# Mutating an antibody Fv against an Mrr-like protein

The target was the restriction system protein Mrr-like N-terminal domain-containing protein from Pseudomonadota.

Target sequence: MSVTRSDLTPWILTALNDLGGEAKIVTIAKHIWDKHENDLRSAGDLFYTWQYDMRWAAMKLRQSGKLAASDDTERGRWAIKK

Starting Fv, with heavy (H:) and light (L:) chains each numbered sequentially: VH: DVQLQESGPSLVKPSQTLSLTCSVTGDSIAFNMWSWIRKFPGNRLEYMGYVDFYGVTSYNPSLKSRISITRDTSKNQYYLDLNSVTTEDTATYYCANLDGVYWGQGTLVTVSA VL: DIVLTQSPATLSVTPGNSVSLSCRASQSVDDYLHWYQQKSHESPRLLIKFSSTRASGIPSRFSGSGSGTDFTLSINSVETEDFGMYFCQQTDNARVTFGGGTKLEIK

Computed backbone of the complex, before any changes:
Amino acid sequence: MSVTRSDLTPWILTALNDLGGEAKIVTIAKHIWDKHENDLRSAGDLFYTWQYDMRWAAMKLRQSGKLAASDDTERGRWAIKK
Amino acid sequence: DVQLQESGPSLVKPSQTLSLTCSVTGDSIAFNMWSWIRKFPGNRLEYMGYVDFYGVTSYNPSLKSRISITRDTSKNQYYLDLNSVTTEDTATYYCANLDGVYWGQGTLVTVSA
Amino acid sequence: DIVLTQSPATLSVTPGNSVSLSCRASQSVDDYLHWYQQKSHESPRLLIKFSSTRASGIPSRFSGSGSGTDFTLSINSVETEDFGMYFCQQTDNARVTFGGGTKLEIK
């Protein structure tokens, strides 16, 4: 089954866990690419849009209480909410 | 606190290039996605394009041959160039981050002979 | 491109009454639909993100609903500071678009 933008949500969480719970956005993106390149290359439009879509996925994670609010971290970094 | 401010000419002649600067304070532009939006007379908003975390751009297809958005992370600025302007490009130009939380004040640019 | 059609174009209301503004998308945008307010001589202000989530600092009289193609912004008990333009915006993909706007004016 082809991946969709909804798959970015668990991928961000996995990346943050692997990176120690907090990381720069570019580092998270590289981690996702290193693990999911083949999935992304076969995902149609998502191949071209996934970095745009991952910002919105992070926004949704903050809404659900899984990422720390932007006020609680240095800008340009995402962190898992404890 | 993040602040955005547009700067550039208020009057541009037809066929010239419209060049605007957005200066960002309170955060590094390398960590956000940054856009240009314009409002025409008559209150119509048009999304022009953005530049992403890596400096990669996406443009409104109606502007694609004429628009360039660039950035300079060392100056914490990003830019709009719109080539070959006509009077139909008269509008208020805004810089904003992609999710719409931060906006500049807007700058009116008039294209007139 | 995804076309957003807002209705009505103009809505006249007496302060204290409630109103609903409509935005219809030409194809599904899931919940990637946002609402902005713009008063004369001001920059747009984000009111509602992702169809129904109020942005920080937005009064509870503003609420949003809908998903897919049909979206509504509701303002309960309109106050005099609420008059101005309201725009919907979709960010379902990188080709971001705005609706044509609804003007909210005093009756």

All structures and binding outcomes here were computed, not measured in an assay.

## 1. H:p.Asp27Thr/H:p.Leu98Phe

H:Asp27 rested against the target's Arg75, and H:Leu98 against Tyr52 (target residues carry no prefix). With both mutations in place, predicted binding fell. No reliable pose emerged to show why, and the starting design remained the baseline.

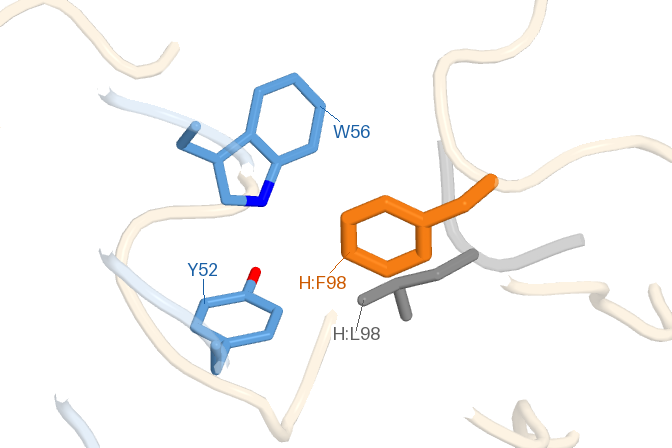
H:p.Leu98Phe beside Tyr52 and Trp56, with the old side chain gray, the new one orange and target residues blue. In every panel, a dashed line is a polar contact in that particular model; the discussion ignores those that don't recur across predictions.

## 2. H:p.Tyr54Leu/L:p.Asp30Arg

H:Tyr54 touched Val26 and Gln51, while L:Asp30 formed a salt bridge with Arg5. Once these mutations were introduced, the modelled interaction strengthened, making this the baseline.

H:Leu54 kept the Gln51 contact, and H:Phe53, H:Leu98 and L:Ala94 gained packing against Met54, Arg55 and Tyr52, respectively. Better packing may have outweighed placing positive L:Arg30 near positive Arg5, though neither mutation was tested alone.

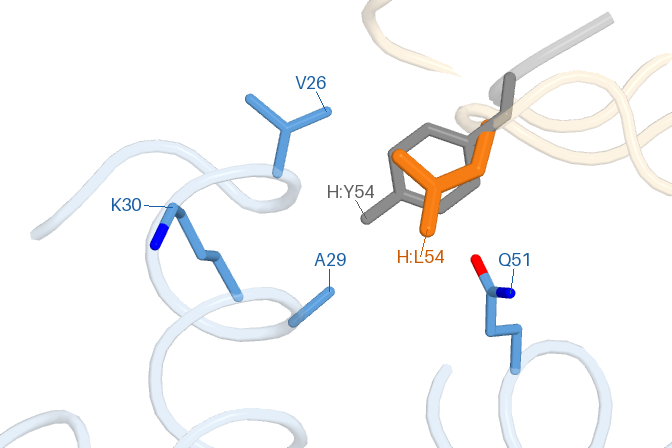
H:p.Tyr54Leu with Val26, Ala29, Lys30 and Gln51.

## 3. H:p.Gly26Asn/L:p.Phe50Leu

H:Gly26 grazed Arg75, whereas L:Phe50 lay against Trp56, Met59, Lys60 and Gln63. Following the mutations, the Fv was predicted to bind far more weakly. Its placement was uncertain; leucine perhaps covered that helical patch less well than a ring, but losing a flexible glycine could also have mattered.

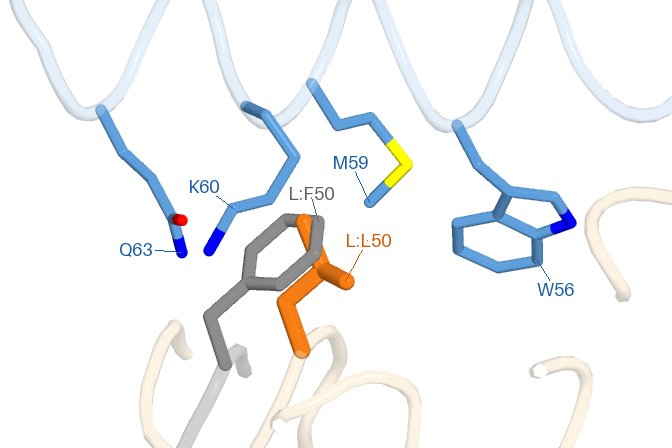
L:p.Phe50Leu with Trp56, Met59, Lys60 and Gln63.

## 4. H:p.Asp99Ser

H:Asp99 paired with the charge of Arg55 and touched Met59. With serine in place, computed binding fell sharply. No dependable pose was found, but short, neutral serine cannot form a salt bridge, suggesting that this one mattered.

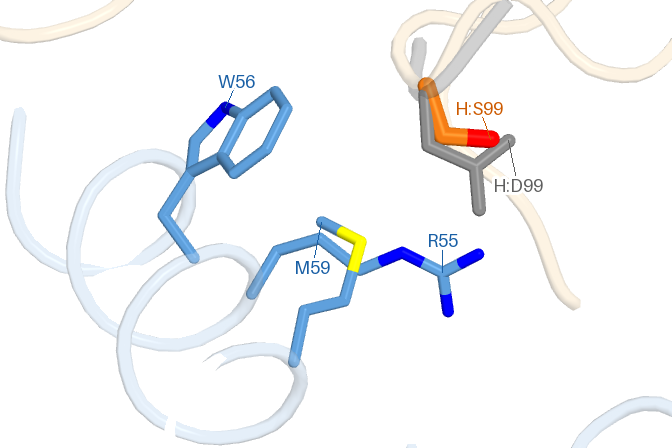
H:p.Asp99Ser laid onto the baseline pose, with Arg55, Trp56 and Met59.

## 5. H:p.Phe31Gly/L:p.Thr53Ser

H:Phe31 leaned on Gly76, and L:Thr53 hydrogen-bonded to Gln63. Once both were replaced, the predicted interaction persisted about unaltered. The smaller residues only brushed the target, so the old contacts probably contributed little. The baseline stayed.

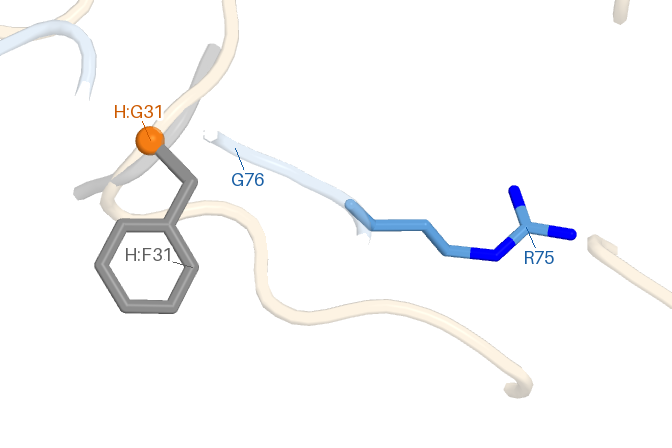
H:p.Phe31Gly near Arg75 and Gly76.

## 6. H:p.Phe31Val

This mutant changed only H:Phe31, the ring beside Gly76. Following the swap, the Fv was expected to bind about as strongly as before. Valine still reached Gly76, again suggesting that this target loop needed no aromatic partner. The mutation was not kept.

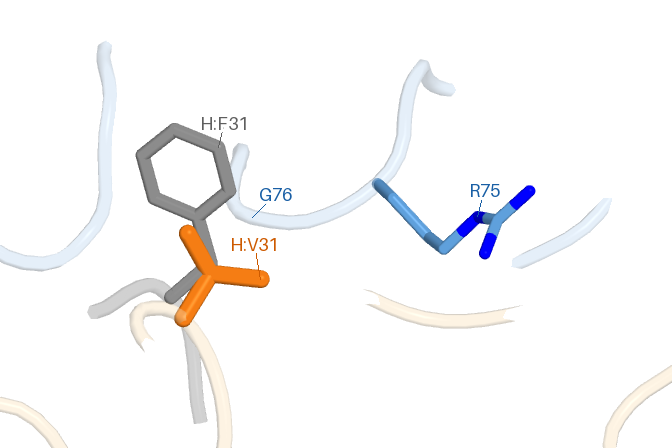
H:p.Phe31Val near Arg75 and Gly76.

## 7. H:p.Leu54Gln/L:p.Thr53Asp

H:Leu54 contacted Gln51, and L:Thr53 hydrogen-bonded to Gln63. With both mutations in place, predicted binding stayed roughly level, and the baseline stood.

The pose shifted: H:Gln54 met Trp33, while L:Asp53 touched Met59 and formed a salt bridge with Arg62. These gains may have offset lost contacts with Arg75, Gly76 and Tyr52.

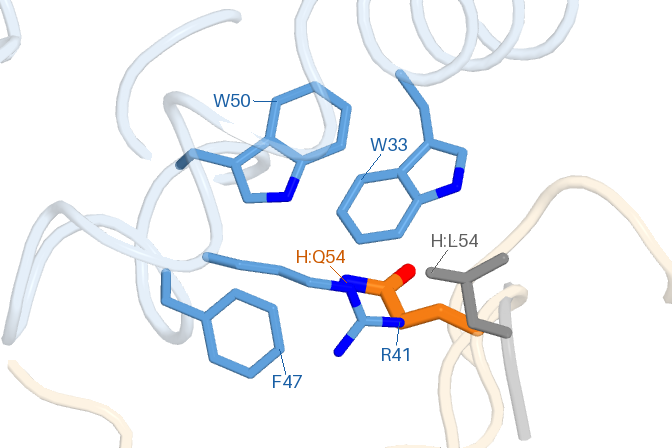
H:p.Leu54Gln with Trp33, Arg41, Phe47 and Trp50, the old binder laid onto the new pose.

## 8. H:p.Leu98Asn

H:Leu98 nestled against Tyr52, Arg55 and Trp56. Once asparagine was introduced, the modelled interaction weakened. The Fv shifted, and H:Asn98 retained only Tyr52, adding a hydrogen bond to it. That bond apparently could not repay the lost packing.

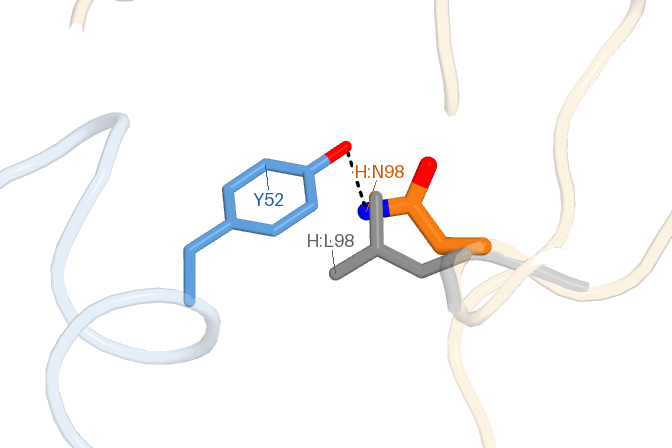
H:p.Leu98Asn beside Tyr52, the old binder laid onto the new pose.

## 9. L:p.Asp31Met/L:p.Asp92Tyr

L:Asp31 formed a salt bridge with Lys60; L:Asp92 held Arg5 through both a salt bridge and a backbone hydrogen bond. Following the mutations, the Fv was predicted to bind more weakly. Its pose was unresolved, but removing two acids that faced positive residues was a plausible cause.

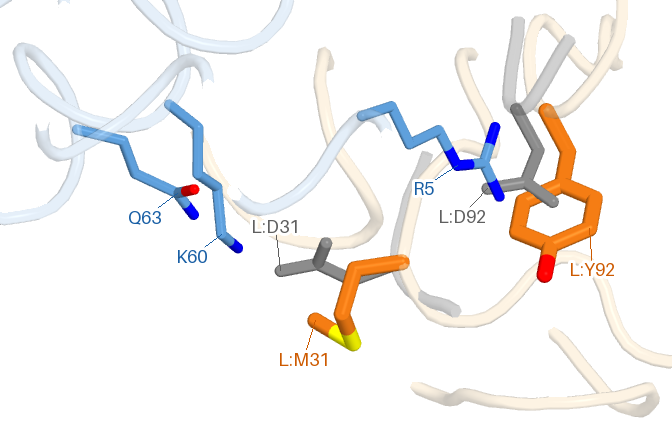
L:p.Asp31Met/L:p.Asp92Tyr laid onto the baseline pose, with Arg5, Lys60 and Gln63.

## 10. H:p.Phe31Tyr/L:p.His34Gly

H:Phe31 touched Gly76, and L:His34 sat against Trp56. With these mutations in place, computed binding fell. There was no trustworthy pose. Since H:Phe31 had tolerated other replacements, losing the histidine ring was the likelier, though unproven, cause.

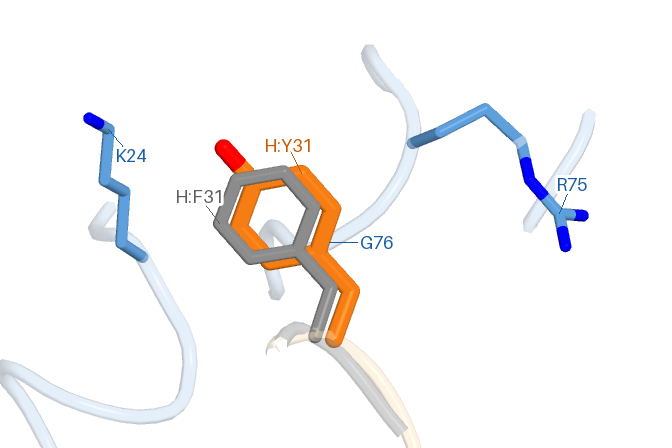
H:p.Phe31Tyr with Lys24, Arg75 and Gly76.

## 11. L:p.Val96Leu

L:Val96 packed against Tyr52. Once leucine was introduced, the predicted interaction weakened greatly. The mutant could not be placed reliably; the longer side chain may have fitted poorly beside the tyrosine ring.

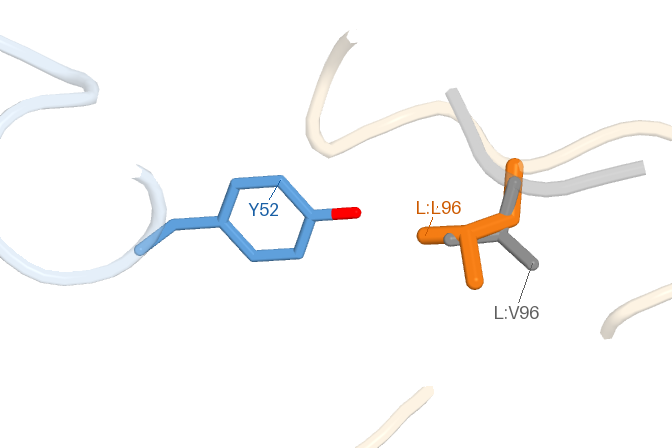
L:p.Val96Leu beside Tyr52.

## 12. L:p.Asp92Glu/L:p.Val96Leu

In the baseline, L:Asp92 held Arg5 and L:Val96 met Tyr52. Following both mutations, the Fv was expected to bind more weakly.

Both replacements preserved those contacts, but H:Phe53 lost Met54 and H:Leu98 lost Arg55, while H:Asp99 gained Trp56. Given the previous mutant, leucine may have disturbed the wider fit even while touching the same partner.

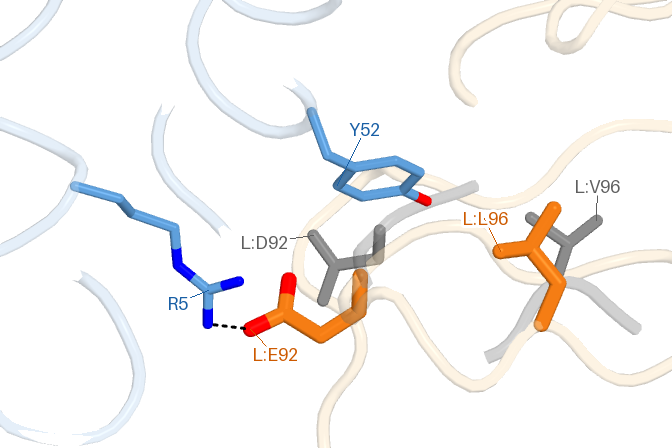
L:p.Asp92Glu/L:p.Val96Leu with Arg5 and Tyr52.

## 13. L:p.Tyr32Leu/L:p.Asp92Trp

L:Tyr32 lay against Trp56, and L:Asp92 paired with Arg5. With both mutations in place, modelled binding fell.

In a shifted pose, L:Leu32 still touched Trp56, while L:Trp92 packed against Arg5 and kept the backbone hydrogen bond. The missing salt bridge, the missing tyrosine ring or both could have been responsible.

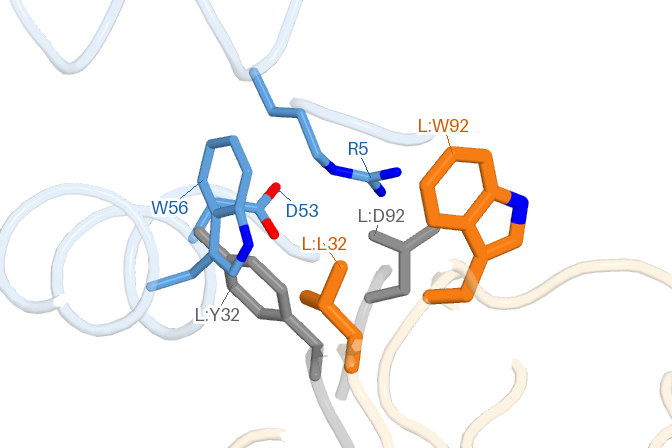
L:p.Tyr32Leu/L:p.Asp92Trp with Arg5, Asp53 and Trp56, the old binder laid onto the new pose.

## 14. H:p.Met33Ile/H:p.Asp52Ser

H:Met33 touched Gln51, Tyr52 and Arg55, and H:Asp52 hydrogen-bonded to Gln51. Once the pair was introduced, the predicted interaction strengthened greatly, and this mutant became the baseline.

H:Ile33 retained only Arg55, and H:Ser52 kept the hydrogen bond. Nearby, H:Phe53 traded Met54 for Trp78, while H:Leu54 gained Val26 and a backbone hydrogen bond to Gln51. The more compact side chains may together have let CDR-H2 settle closer.

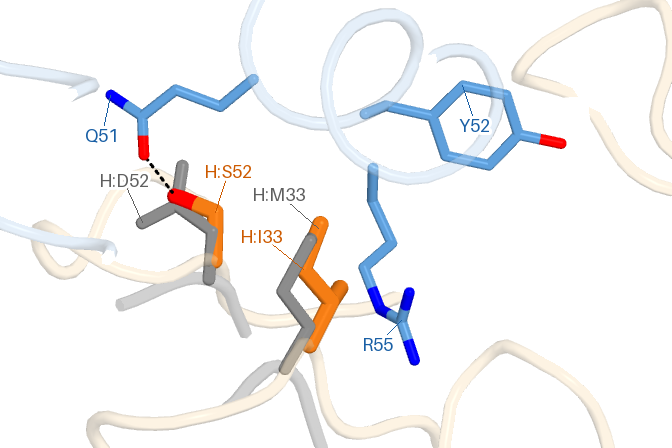
H:p.Met33Ile/H:p.Asp52Ser with Gln51, Tyr52 and Arg55.

## 15. H:p.Phe53Glu/L:p.Asp92Tyr

H:Phe53 sat among Ile25, Arg55 and Trp78, and L:Asp92 held Arg5. Following the mutations, the Fv was predicted to bind far more weakly.

H:Glu53 formed a salt bridge with Arg55, but H:Asp99 lost its own, and L:Tyr92 kept only the backbone bond to Arg5. One new charge pair probably could not replace two old ones plus the ring's packing.

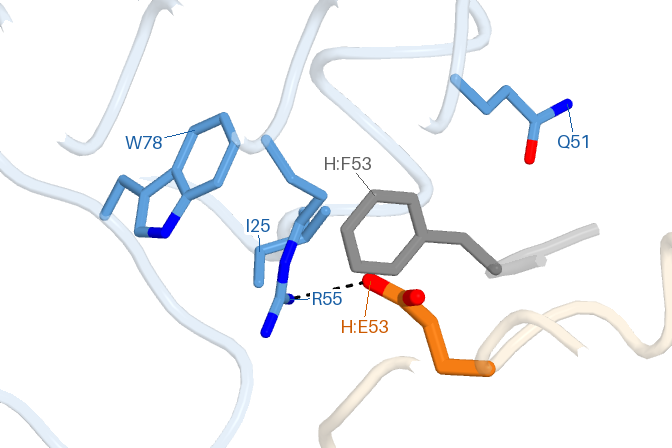
H:p.Phe53Glu with Ile25, Gln51, Arg55 and Trp78.

## 16. L:p.Ala94Leu

L:Ala94 touched Thr49 and Tyr52. With leucine in place, computed binding fell steeply. Both local contacts survived, yet H:Phe53 lost Arg55 and Trp78, suggesting that extra bulk on the light chain disturbed the heavy chain's seating.

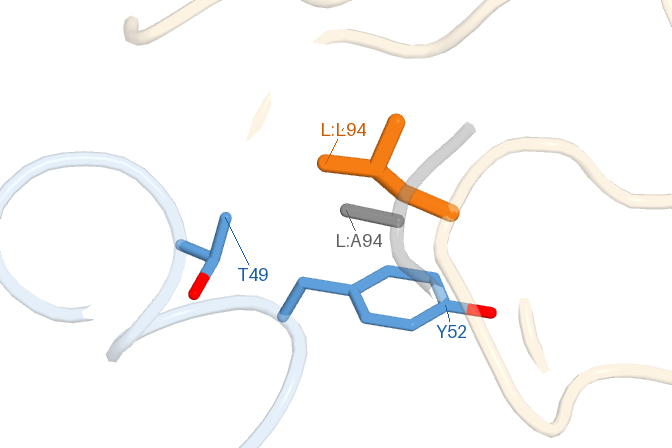
L:p.Ala94Leu beside Thr49 and Tyr52.

## 17. H:p.Ala30Thr/H:p.Leu98Ser

H:Ala30 skimmed Val26, while H:Leu98 contacted Tyr52, Arg55 and Trp56. Once both were replaced, the modelled interaction persisted essentially unaltered, leaving the baseline unchanged.

H:Thr30 hardly met Val26, and H:Ser98 only grazed Arg55 and Trp56. Gains elsewhere, including a backbone hydrogen bond between H:Phe53 and Gln51, may have compensated.

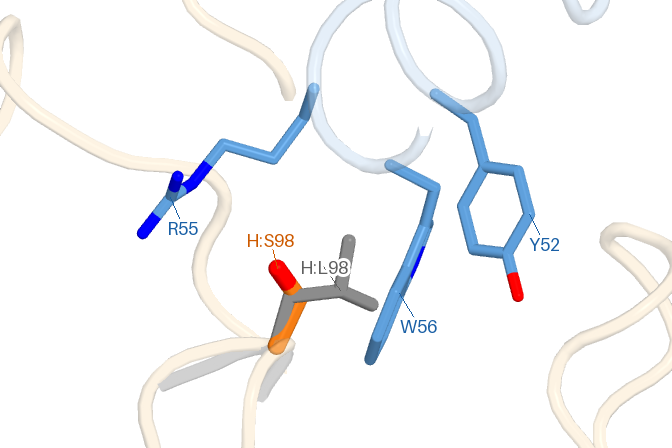
H:p.Leu98Ser with Tyr52, Arg55 and Trp56.

## 18. H:p.Ala30Thr

Here H:Ala30, at the edge of Val26, changed alone. Following the mutation, the Fv was predicted to bind more strongly, and threonine was kept.

Its own contact stayed marginal, so the effect was probably indirect. H:Phe53 gained the backbone bond to Gln51 and H:Leu54 reached Ala29 and Trp50, although H:Asn32 and H:Ile33 lost Arg55. The comparison implied that H:p.Leu98Ser had cancelled this benefit in the previous mutant.

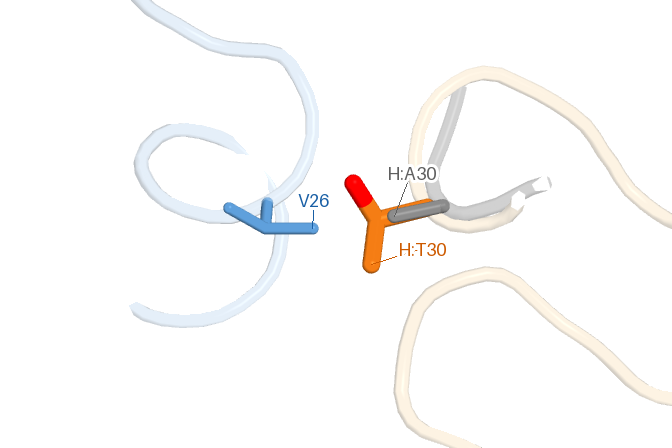
H:p.Ala30Thr near Val26.

## The final design and what the target wanted

Mutant 18 was the best overall, with far stronger predicted binding than the start. It carried H:p.Ala30Thr/H:p.Met33Ile/H:p.Asp52Ser/H:p.Tyr54Leu/L:p.Asp30Arg.

Final Fv: VH: DVQLQESGPSLVKPSQTLSLTCSVTGDSITFNIWSWIRKFPGNRLEYMGYVSFLGVTSYNPSLKSRISITRDTSKNQYYLDLNSVTTEDTATYYCANLDGVYWGQGTLVTVSA VL: DIVLTQSPATLSVTPGNSVSLSCRASQSVRDYLHWYQQKSHESPRLLIKFSSTRASGIPSRFSGSGSGTDFTLSINSVETEDFGMYFCQQTDNARVTFGGGTKLEIK

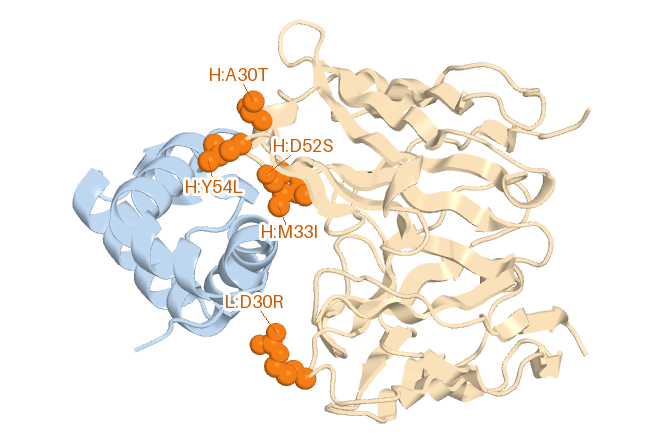
The final complex, with the target pale blue, the binder pale orange and side chains that differ from the start as orange spheres.

The predictions favored close packing around the helix bearing Tyr52, Arg55 and Trp56: hydrophobic H:Leu98, small L:Ala94 and L:Val96, and probably the rings of H:Phe53, L:Tyr32, L:His34 and L:Phe50, which were changed only in pairs. They also favored acids facing positive residues, most clearly H:Asp99 at Arg55, and less certainly L:Asp92 at Arg5 and L:Asp31 at Lys60. The L:Asp30 salt bridge, however, appeared dispensable.

Predicted gains came with added CDR-H2 contacts around Gln51, in designs bearing compact side chains in and near that loop: H:Thr30, H:Ile33, H:Ser52 and H:Leu54. H:Phe31 and L:Thr53 seemed tolerant of change. The predictions argued against adding bulk beside Tyr52, making H:Leu98 polar, or removing the charge from H:Asp99.